# Antibody Fv variants against bacterial 7,8-dihydroneopterin aldolase

Target: MVTGVDHIEIFGISGRGYHGVLESERVAGQDFSVDLILGVDRAGSRDSLADTVDYSVVAERAHAVLTGEPVDLIETVAERIVDACRDLPGISFMEVAVHKPEAPIAVPFRDVIVRIRREFR

Starting Fv, numbered sequentially along each chain: VH: EVQLVQSGAEVKKPGSSVKVSCKASGGIFINYYYSWVRQAPGQGLEWMGGIILLYDATNYAQKFQGRVTITADESTSTAYMELSSLRSEDTAVYYCARYDLFDENVPPSWGQGTLVTVSS VL: NFMLTQPHSVSESPGKTVTISCTRSSGRIEYYSFYWYQQRPGSAPTTVIYRKDKRASGVPDRFSGSIDSSSNSASLTISGLKTEDEADYYCQSYPKKGQIIVFGGGTKLTVL

Here is the predicted structure of the unmutated complex.
Amino acid sequence: MVTGVDHIEIFGISGRGYHGVLESERVAGQDFSVDLILGVDRAGSRDSLADTVDYSVVAERAHAVLTGEPVDLIETVAERIVDACRDLPGISFMEVAVHKPEAPIAVPFRDVIVRIRREFR
Amino acid sequence: EVQLVQSGAEVKKPGSSVKVSCKASGGIFINYYYSWVRQAPGQGLEWMGGIILLYDATNYAQKFQGRVTITADESTSTAYMELSSLRSEDTAVYYCARYDLFDENVPPSWGQGTLVTVSS
Amino acid sequence: NFMLTQPHSVSESPGKTVTISCTRSSGRIEYYSFYWYQQRPGSAPTTVIYRKDKRASGVPDRFSGSIDSSSNSASLTISGLKTEDEADYYCQSYPKKGQIIVFGGGTKLTVL
């Protein structure tokens, strides 16, 4: 185990959202997903939920943002996921990848991903 | 250039049904959300429901659920609204409106309205 | 699950500026498109403002739409008021599921 490089990864948090600039996106919605990487802050950690990263709360908050009030850009979705989790203890950084595989783009493609990383210290 | 032309005025008896048509010109018919709105004399605009052919989606306002049927015919570029079990309070002007799903620079457009009078 | 509240009537003199408000009861207003319709007596509604602040083709630039996040309201502002601006004005928005349409109650504008 490498003690200086700990993180928690949550992949595939998914749900129906209405994010986008087109009326088609606001009216019909589409499926989105989120991948998260959380840096673990060991300075206060021990075997207790009060002193550690609660990844179930993180996942629930990310899902609530993903399926919540619509915004124009998935960059904004990613920032809001970070903001929704910033007050949680034990997180040193958060990396958020928002997937929009059904984006209304005229050419064939597999996925559109916005990825951000934010330090919490 | 978008035009929505509705069928002519109708006089109906209570308990009957009315079917109003809305013929669209300009643009690709299925690329629009077609909405139906009514306005009773001296009253405001009241949303009844709408249809999106592209997504096979039809939604109705709860007040009209069970009495309203909204359909569309792509081959004639025409949307329809049928209201059954008519009452005197259904006397109103009925409008169709359409919203461009893909071009953010196209405003919604309205039909000229269809007066439906329900009298005994 | 929300309402749009407009004043019942507003009035102002020719040449002046009037603002018609439309307050959204829930959901943050900046997240939703807003539409403004003008309806003159005996006529169908016509679109004045769409998608918050875009003017429809042929609408004079003295008409403008805006959003105020602090009051959770949209506004239609008409400057250089003319007698032909006398009409009913309706706002429209939608909930998260944009297939549902909600209208405000309408505002009668009188130009004295």

Structures and binding changes here are computed predictions, unconfirmed by measurement.

## Candidate 1

VL Tyr31 contacts target Arg26, Glu69, Val71 and Arg80, VL Arg51 salt-bridges target Glu23, and VL Gln99 hydrogen-bonds to target Val27. What do VL Y31F, R51W and Q99L do?

Prediction: The candidate scores far below the start, which remains the lead. No reliable pose emerges, though losing the salt bridge may contribute.

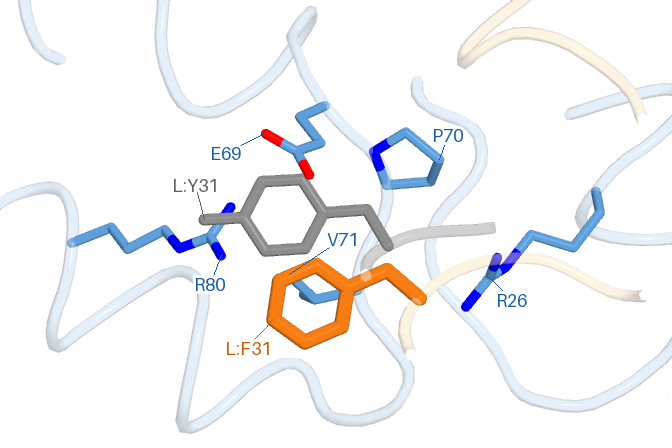
VL Y31F near target Arg26, Glu69 and Arg80, with the old side chain gray, the new orange and target residues blue. The close-ups each come from a single predicted structure, whose polar contacts are dashed; some don't hold up in repeat predictions, and the text doesn't count them.

## Candidate 2

VH Ala57 has no stable contact, VL Lys97 rests on target Tyr18, and VL Gln99 on target Val27. How does VH A57M with VL K97D and Q99G fare?

Prediction: It ranks far higher and becomes the current lead. VH Met57 packs against target Val27 and Ala28, VL Asp97 adds a backbone hydrogen bond to target Tyr18, and VL Gly99 bonds backbone to backbone with target Val27. Glycine may let the loop approach closely, but no mutation can be credited alone.

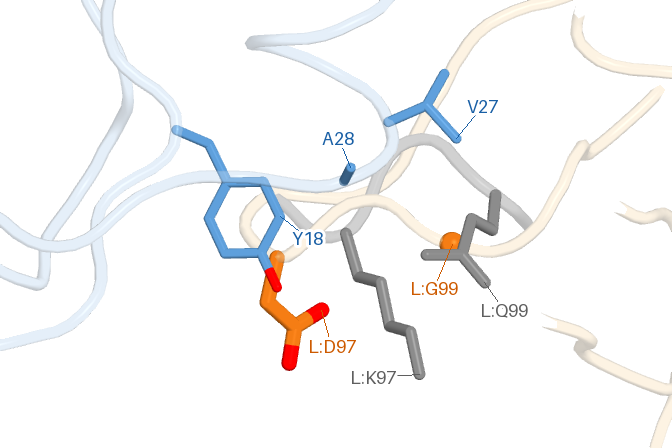
VL K97D and Q99G with target Tyr18, Val27 and Ala28.

## Candidate 3

VH Ile52 touches target Val27, VL Tyr35 hydrogen-bonds to target Glu23, and VL Gly98 grazes the target. What follows from VH I52W with VL Y35K and G98D?

Prediction: Computed binding goes down sharply. VH Trp52 reaches target Ser24, VL Lys35 salt-bridges target Glu23, and VL Asp98 makes little contact. VH Tyr99 loses its packing and VH Leu101 its backbone bond with target Glu23, suggesting a disturbed fit.

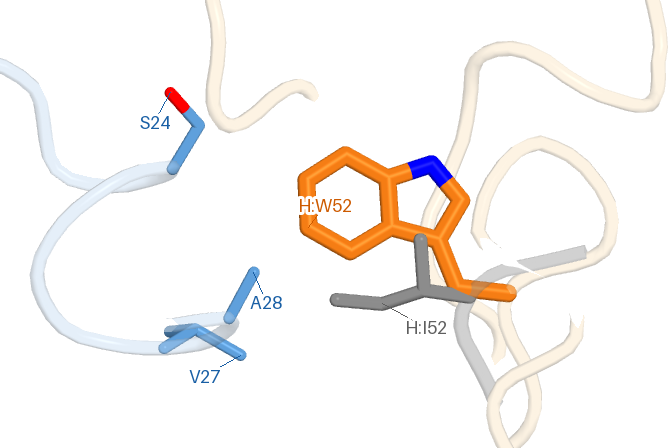
VH I52W with target Ser24, Val27 and Ala28.

## Candidate 4

VH Tyr33 lies against target Val27, while VH Glu104 skims target Val21 and Leu22. What about VH Y33W and E104V?

Prediction: The pair scores above the current lead and is carried forward. VH Trp33 keeps the contact with target Val27, and VH Val104 settles on target Val21. Nonpolar surfaces plausibly suit these valines.

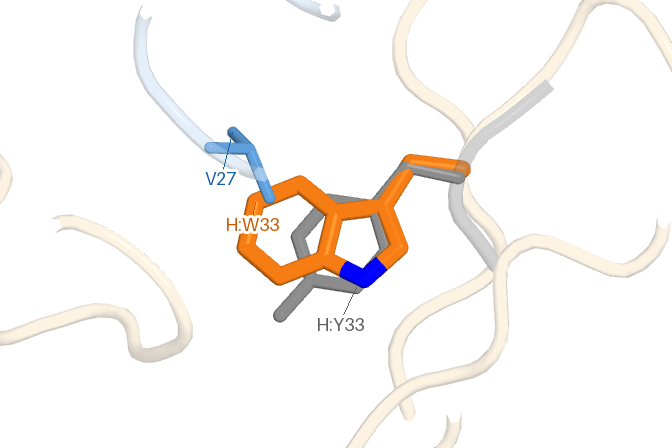
VH Y33W with target Val27.

## Candidate 5

VH Trp33 and VL Gly99 meet target Val27, and VH Leu101 bonds to the backbone of target Glu23 and Ser24. How do VH W33Y and L101I with VL G99A compare?

Prediction: They rank far lower, with no dependable pose. Extra bulk near the backbone at VH 101 or VL 99 might hinder hydrogen bonding.

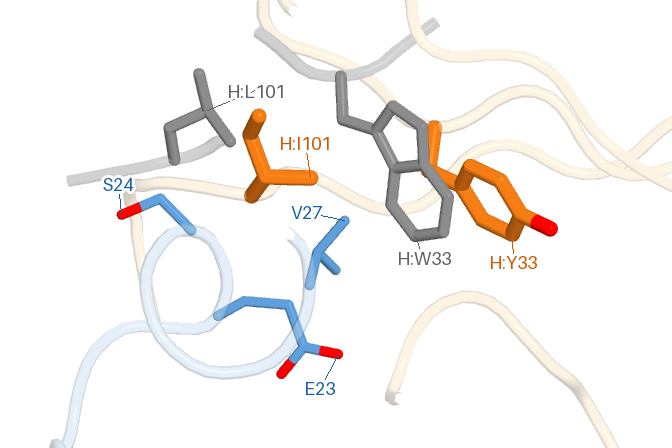
VH L101I and W33Y with target Glu23, Ser24 and Val27.

## Candidate 6

VL Ser33 brushes target Arg26, while VL Asp97 and Gly99 bond to target Tyr18 and Val27, respectively. What do VL S33Y, D97R and G99T change?

Prediction: This variant is predicted to bind much more weakly. VL Tyr33 gains little contact, VL Arg97 disengages, and VL Thr99 touches target Val27 without bonding. The lost backbone bonds are a likely cause.

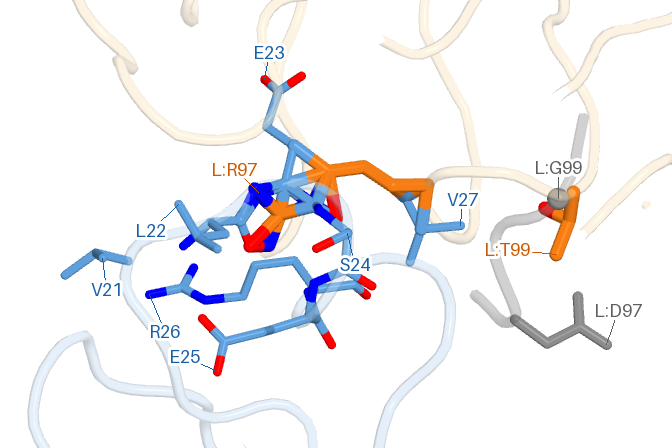
VL D97R and G99T near target Val21 through Val27, with the old binder overlaid on the new pose.

## Candidate 7

VL Tyr32 hydrogen-bonds to target Glu69 and covers target Pro70, and VL Gly99 bonds to target Val27. Where do VL Y32T and G99E rank?

Prediction: They score far below the current lead, and the pose is uncertain. Threonine may be too short to replace the ring, and glutamate may crowd the loop.

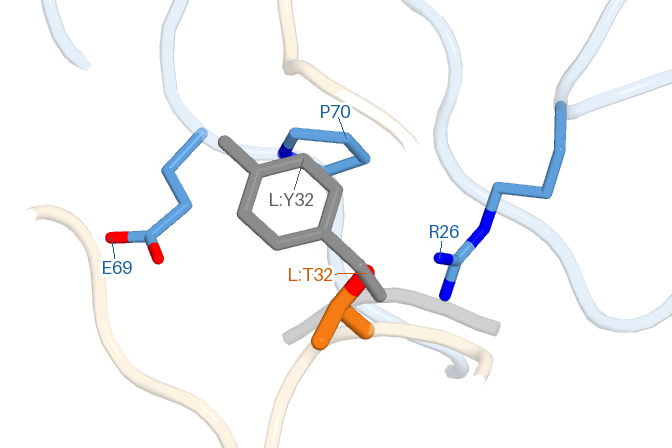
VL Y32T with target Arg26, Glu69 and Pro70.

## Candidate 8

VH Trp33 contacts target Val27, VL Lys96 target Gly68 and Glu69, and VL Asp97 target Tyr18. What happens with VH W33F plus VL K96P and D97K?

Prediction: Computed binding goes down. VH Phe33 and VL Lys97 preserve their positions' contacts, but VL Pro96 gives up the lysine's packing, which may account for the drop.

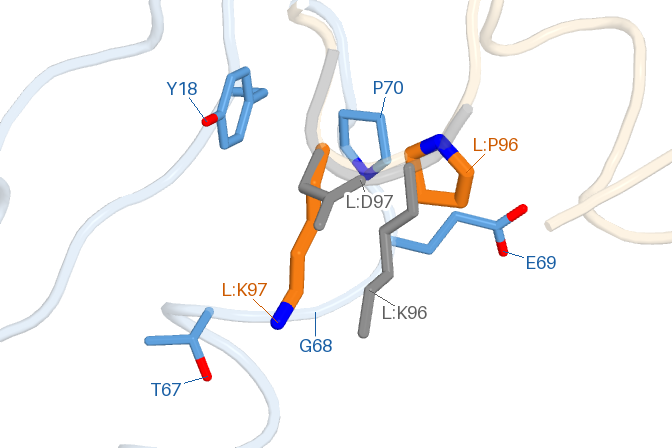
VL K96P and D97K with target Tyr18 and Thr67 through Pro70.

## Candidate 9

VH Ile52 now only grazes target Val27 and Ala28, while VL Lys96 lies along target Gly68 and Glu69. How do VH I52W and VL K96S fare?

Prediction: They rank much lower. VL Ser96 hardly reaches the target. VH Trp52 meets target Ser24 and Val27, but VH Leu101 loses its backbone bond to target Glu23, as in candidate 3, so tryptophan may displace its neighbors.

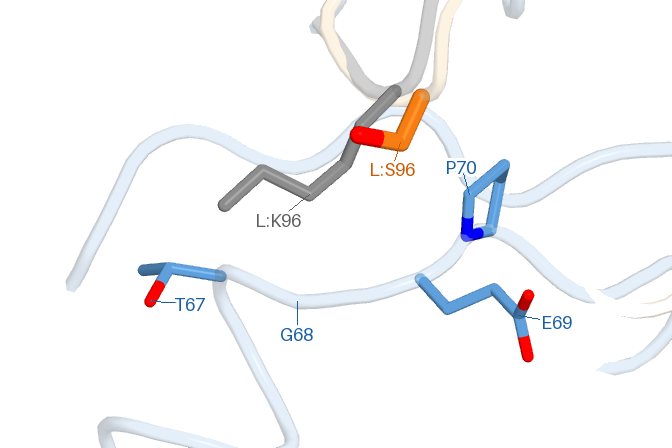
VL K96S with target Thr67 through Pro70.

## Candidate 10

VL Tyr31 hydrogen-bonds to target Arg26 and Arg80 and leans on target Glu69. What does VL Y31H do alone?

Prediction: It scores about level, and the current lead keeps tyrosine. Histidine retains those interactions, suggesting that a smaller polar ring suffices.

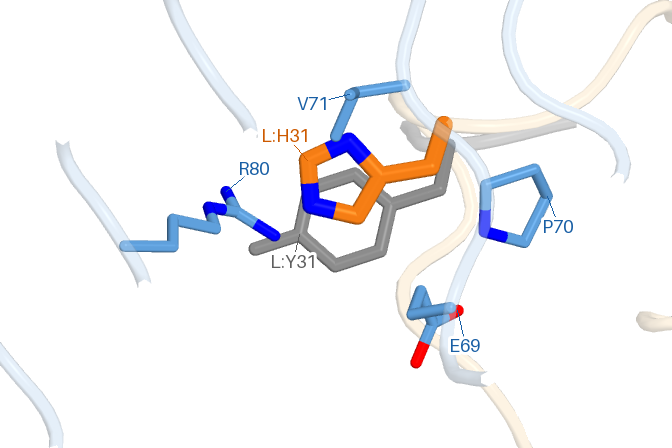
VL Y31H with target Glu69, Val71 and Arg80.

## Candidate 11

VL Ser33 makes only glancing contact with target Arg26. What is the effect of VL S33F?

Prediction: The variant is predicted to bind more tightly and becomes the current lead. VL Phe33 packs against target Val21, Glu23 and Arg26, probably filling space that serine leaves open. Tyrosine misses this packing in candidate 6, perhaps because of its hydroxyl or the accompanying mutations.

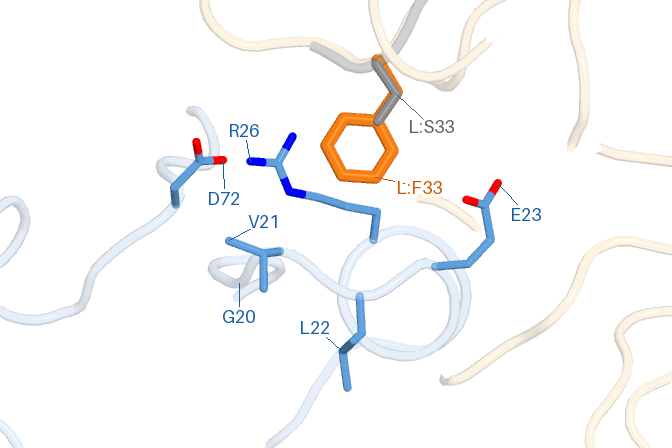
VL S33F with target Val21, Glu23 and Arg26.

## Candidate 12

VH Tyr55 touches target Ser24 and Ala28, while VL Tyr32 and Tyr35 hydrogen-bond to target Glu69 and Glu23, respectively. What about VH Y55T with VL Y32W and Y35N?

Prediction: Computed binding goes down steeply. No trustworthy pose shows why, but the replacements may lack the tyrosines' fit and hydrogen-bonding geometry.

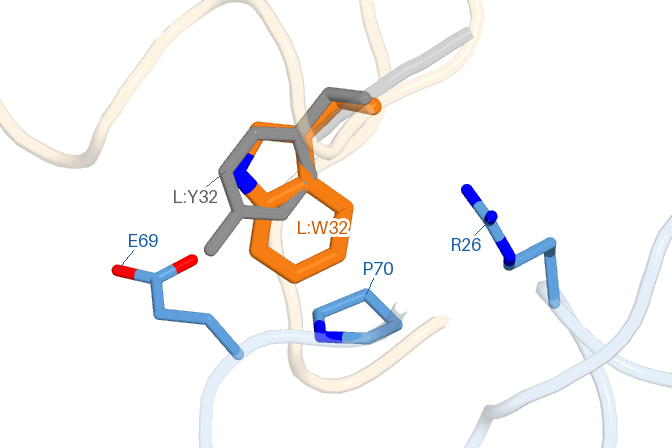
VL Y32W with target Arg26, Glu69 and Pro70.

## Candidate 13

VL Gly27 skims target Glu69, and VL Phe33 sits against target Val21, Glu23 and Arg26. How do VL G27R and F33R compare?

Prediction: They rank about the same and are not kept. VL Arg27 and Arg33 salt-bridge target Glu69 and Asp72, respectively. Lost packing and repulsion between VL Arg33 and target Arg26 may offset those gains.

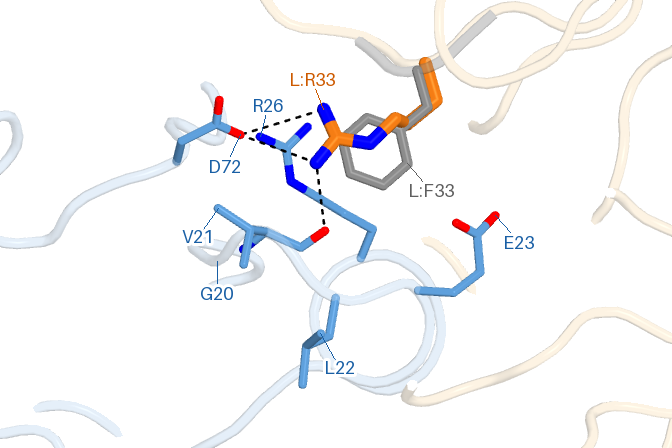
VL F33R with target Val21, Arg26 and Asp72.

## Candidate 14

VH Trp33 contacts target Val27, VH Val104 target Val21, and VL Lys96 target Gly68 and Glu69. What do VH W33Y and V104Y with VL K96Y do?

Prediction: They score below the current lead. Both VH tyrosines keep their valine partners, while VL Tyr96 loses target Glu69. The contacts offer only that partial explanation.

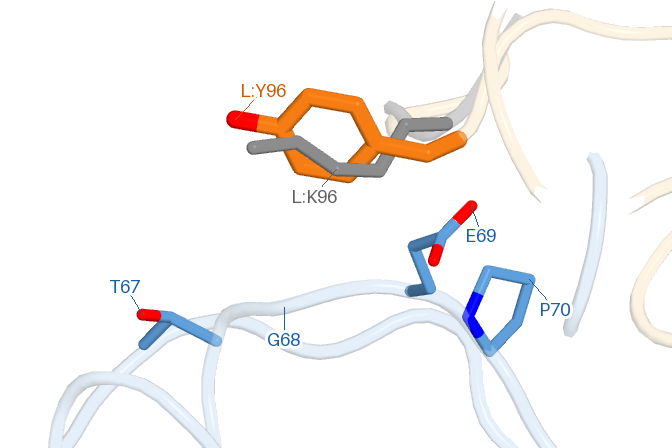
VL K96Y with target Thr67 through Pro70.

## What the predictions favor

Candidate 11 is the best overall and ranks far above the start. It carries VH Y33W, A57M and E104V with VL S33F, K97D and Q99G.

Final Fv: VH: EVQLVQSGAEVKKPGSSVKVSCKASGGIFINYWYSWVRQAPGQGLEWMGGIILLYDMTNYAQKFQGRVTITADESTSTAYMELSSLRSEDTAVYYCARYDLFDVNVPPSWGQGTLVTVSS VL: NFMLTQPHSVSESPGKTVTISCTRSSGRIEYYFFYWYQQRPGSAPTTVIYRKDKRASGVPDRFSGSIDSSSNSASLTISGLKTEDEADYYCQSYPKDGGIIVFGGGTKLTVL

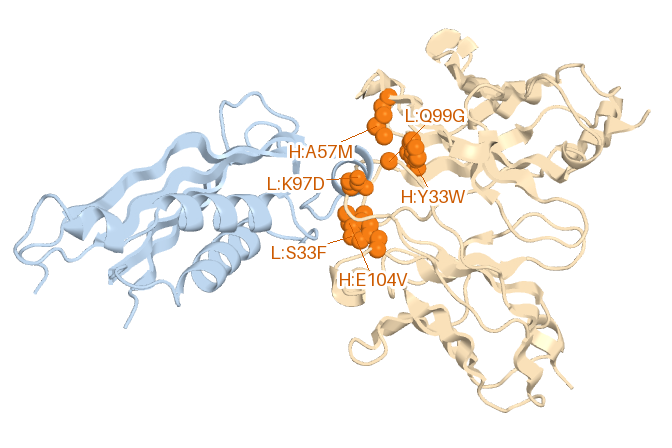
The final complex, with the target pale blue, the binder pale orange and side chains that differ from the start as orange spheres.

The predictions favor nonpolar packing around target Val21, Val27 and Ala28, supplied by VH Trp33, Met57 and Val104 and by VL Phe33. Only the phenylalanine's benefit is isolated.

They also favor keeping polar partners for the target's glutamates: VL Tyr35, Arg51 and Tyr94 for Glu23, and VL Tyr32 for Glu69. VL 31 accepts tyrosine or histidine, and the long VL Lys96 appears to suit target Gly68 and Glu69.

Backbone hydrogen bonds from VH Leu101 and VL Asp97 and Gly99 complete the modelled core. Although the evidence comes from combined mutations, the predictions argue against replacing VL Gly99 or Lys96, placing tryptophan at VH 52, or disrupting existing packing to gain a salt bridge.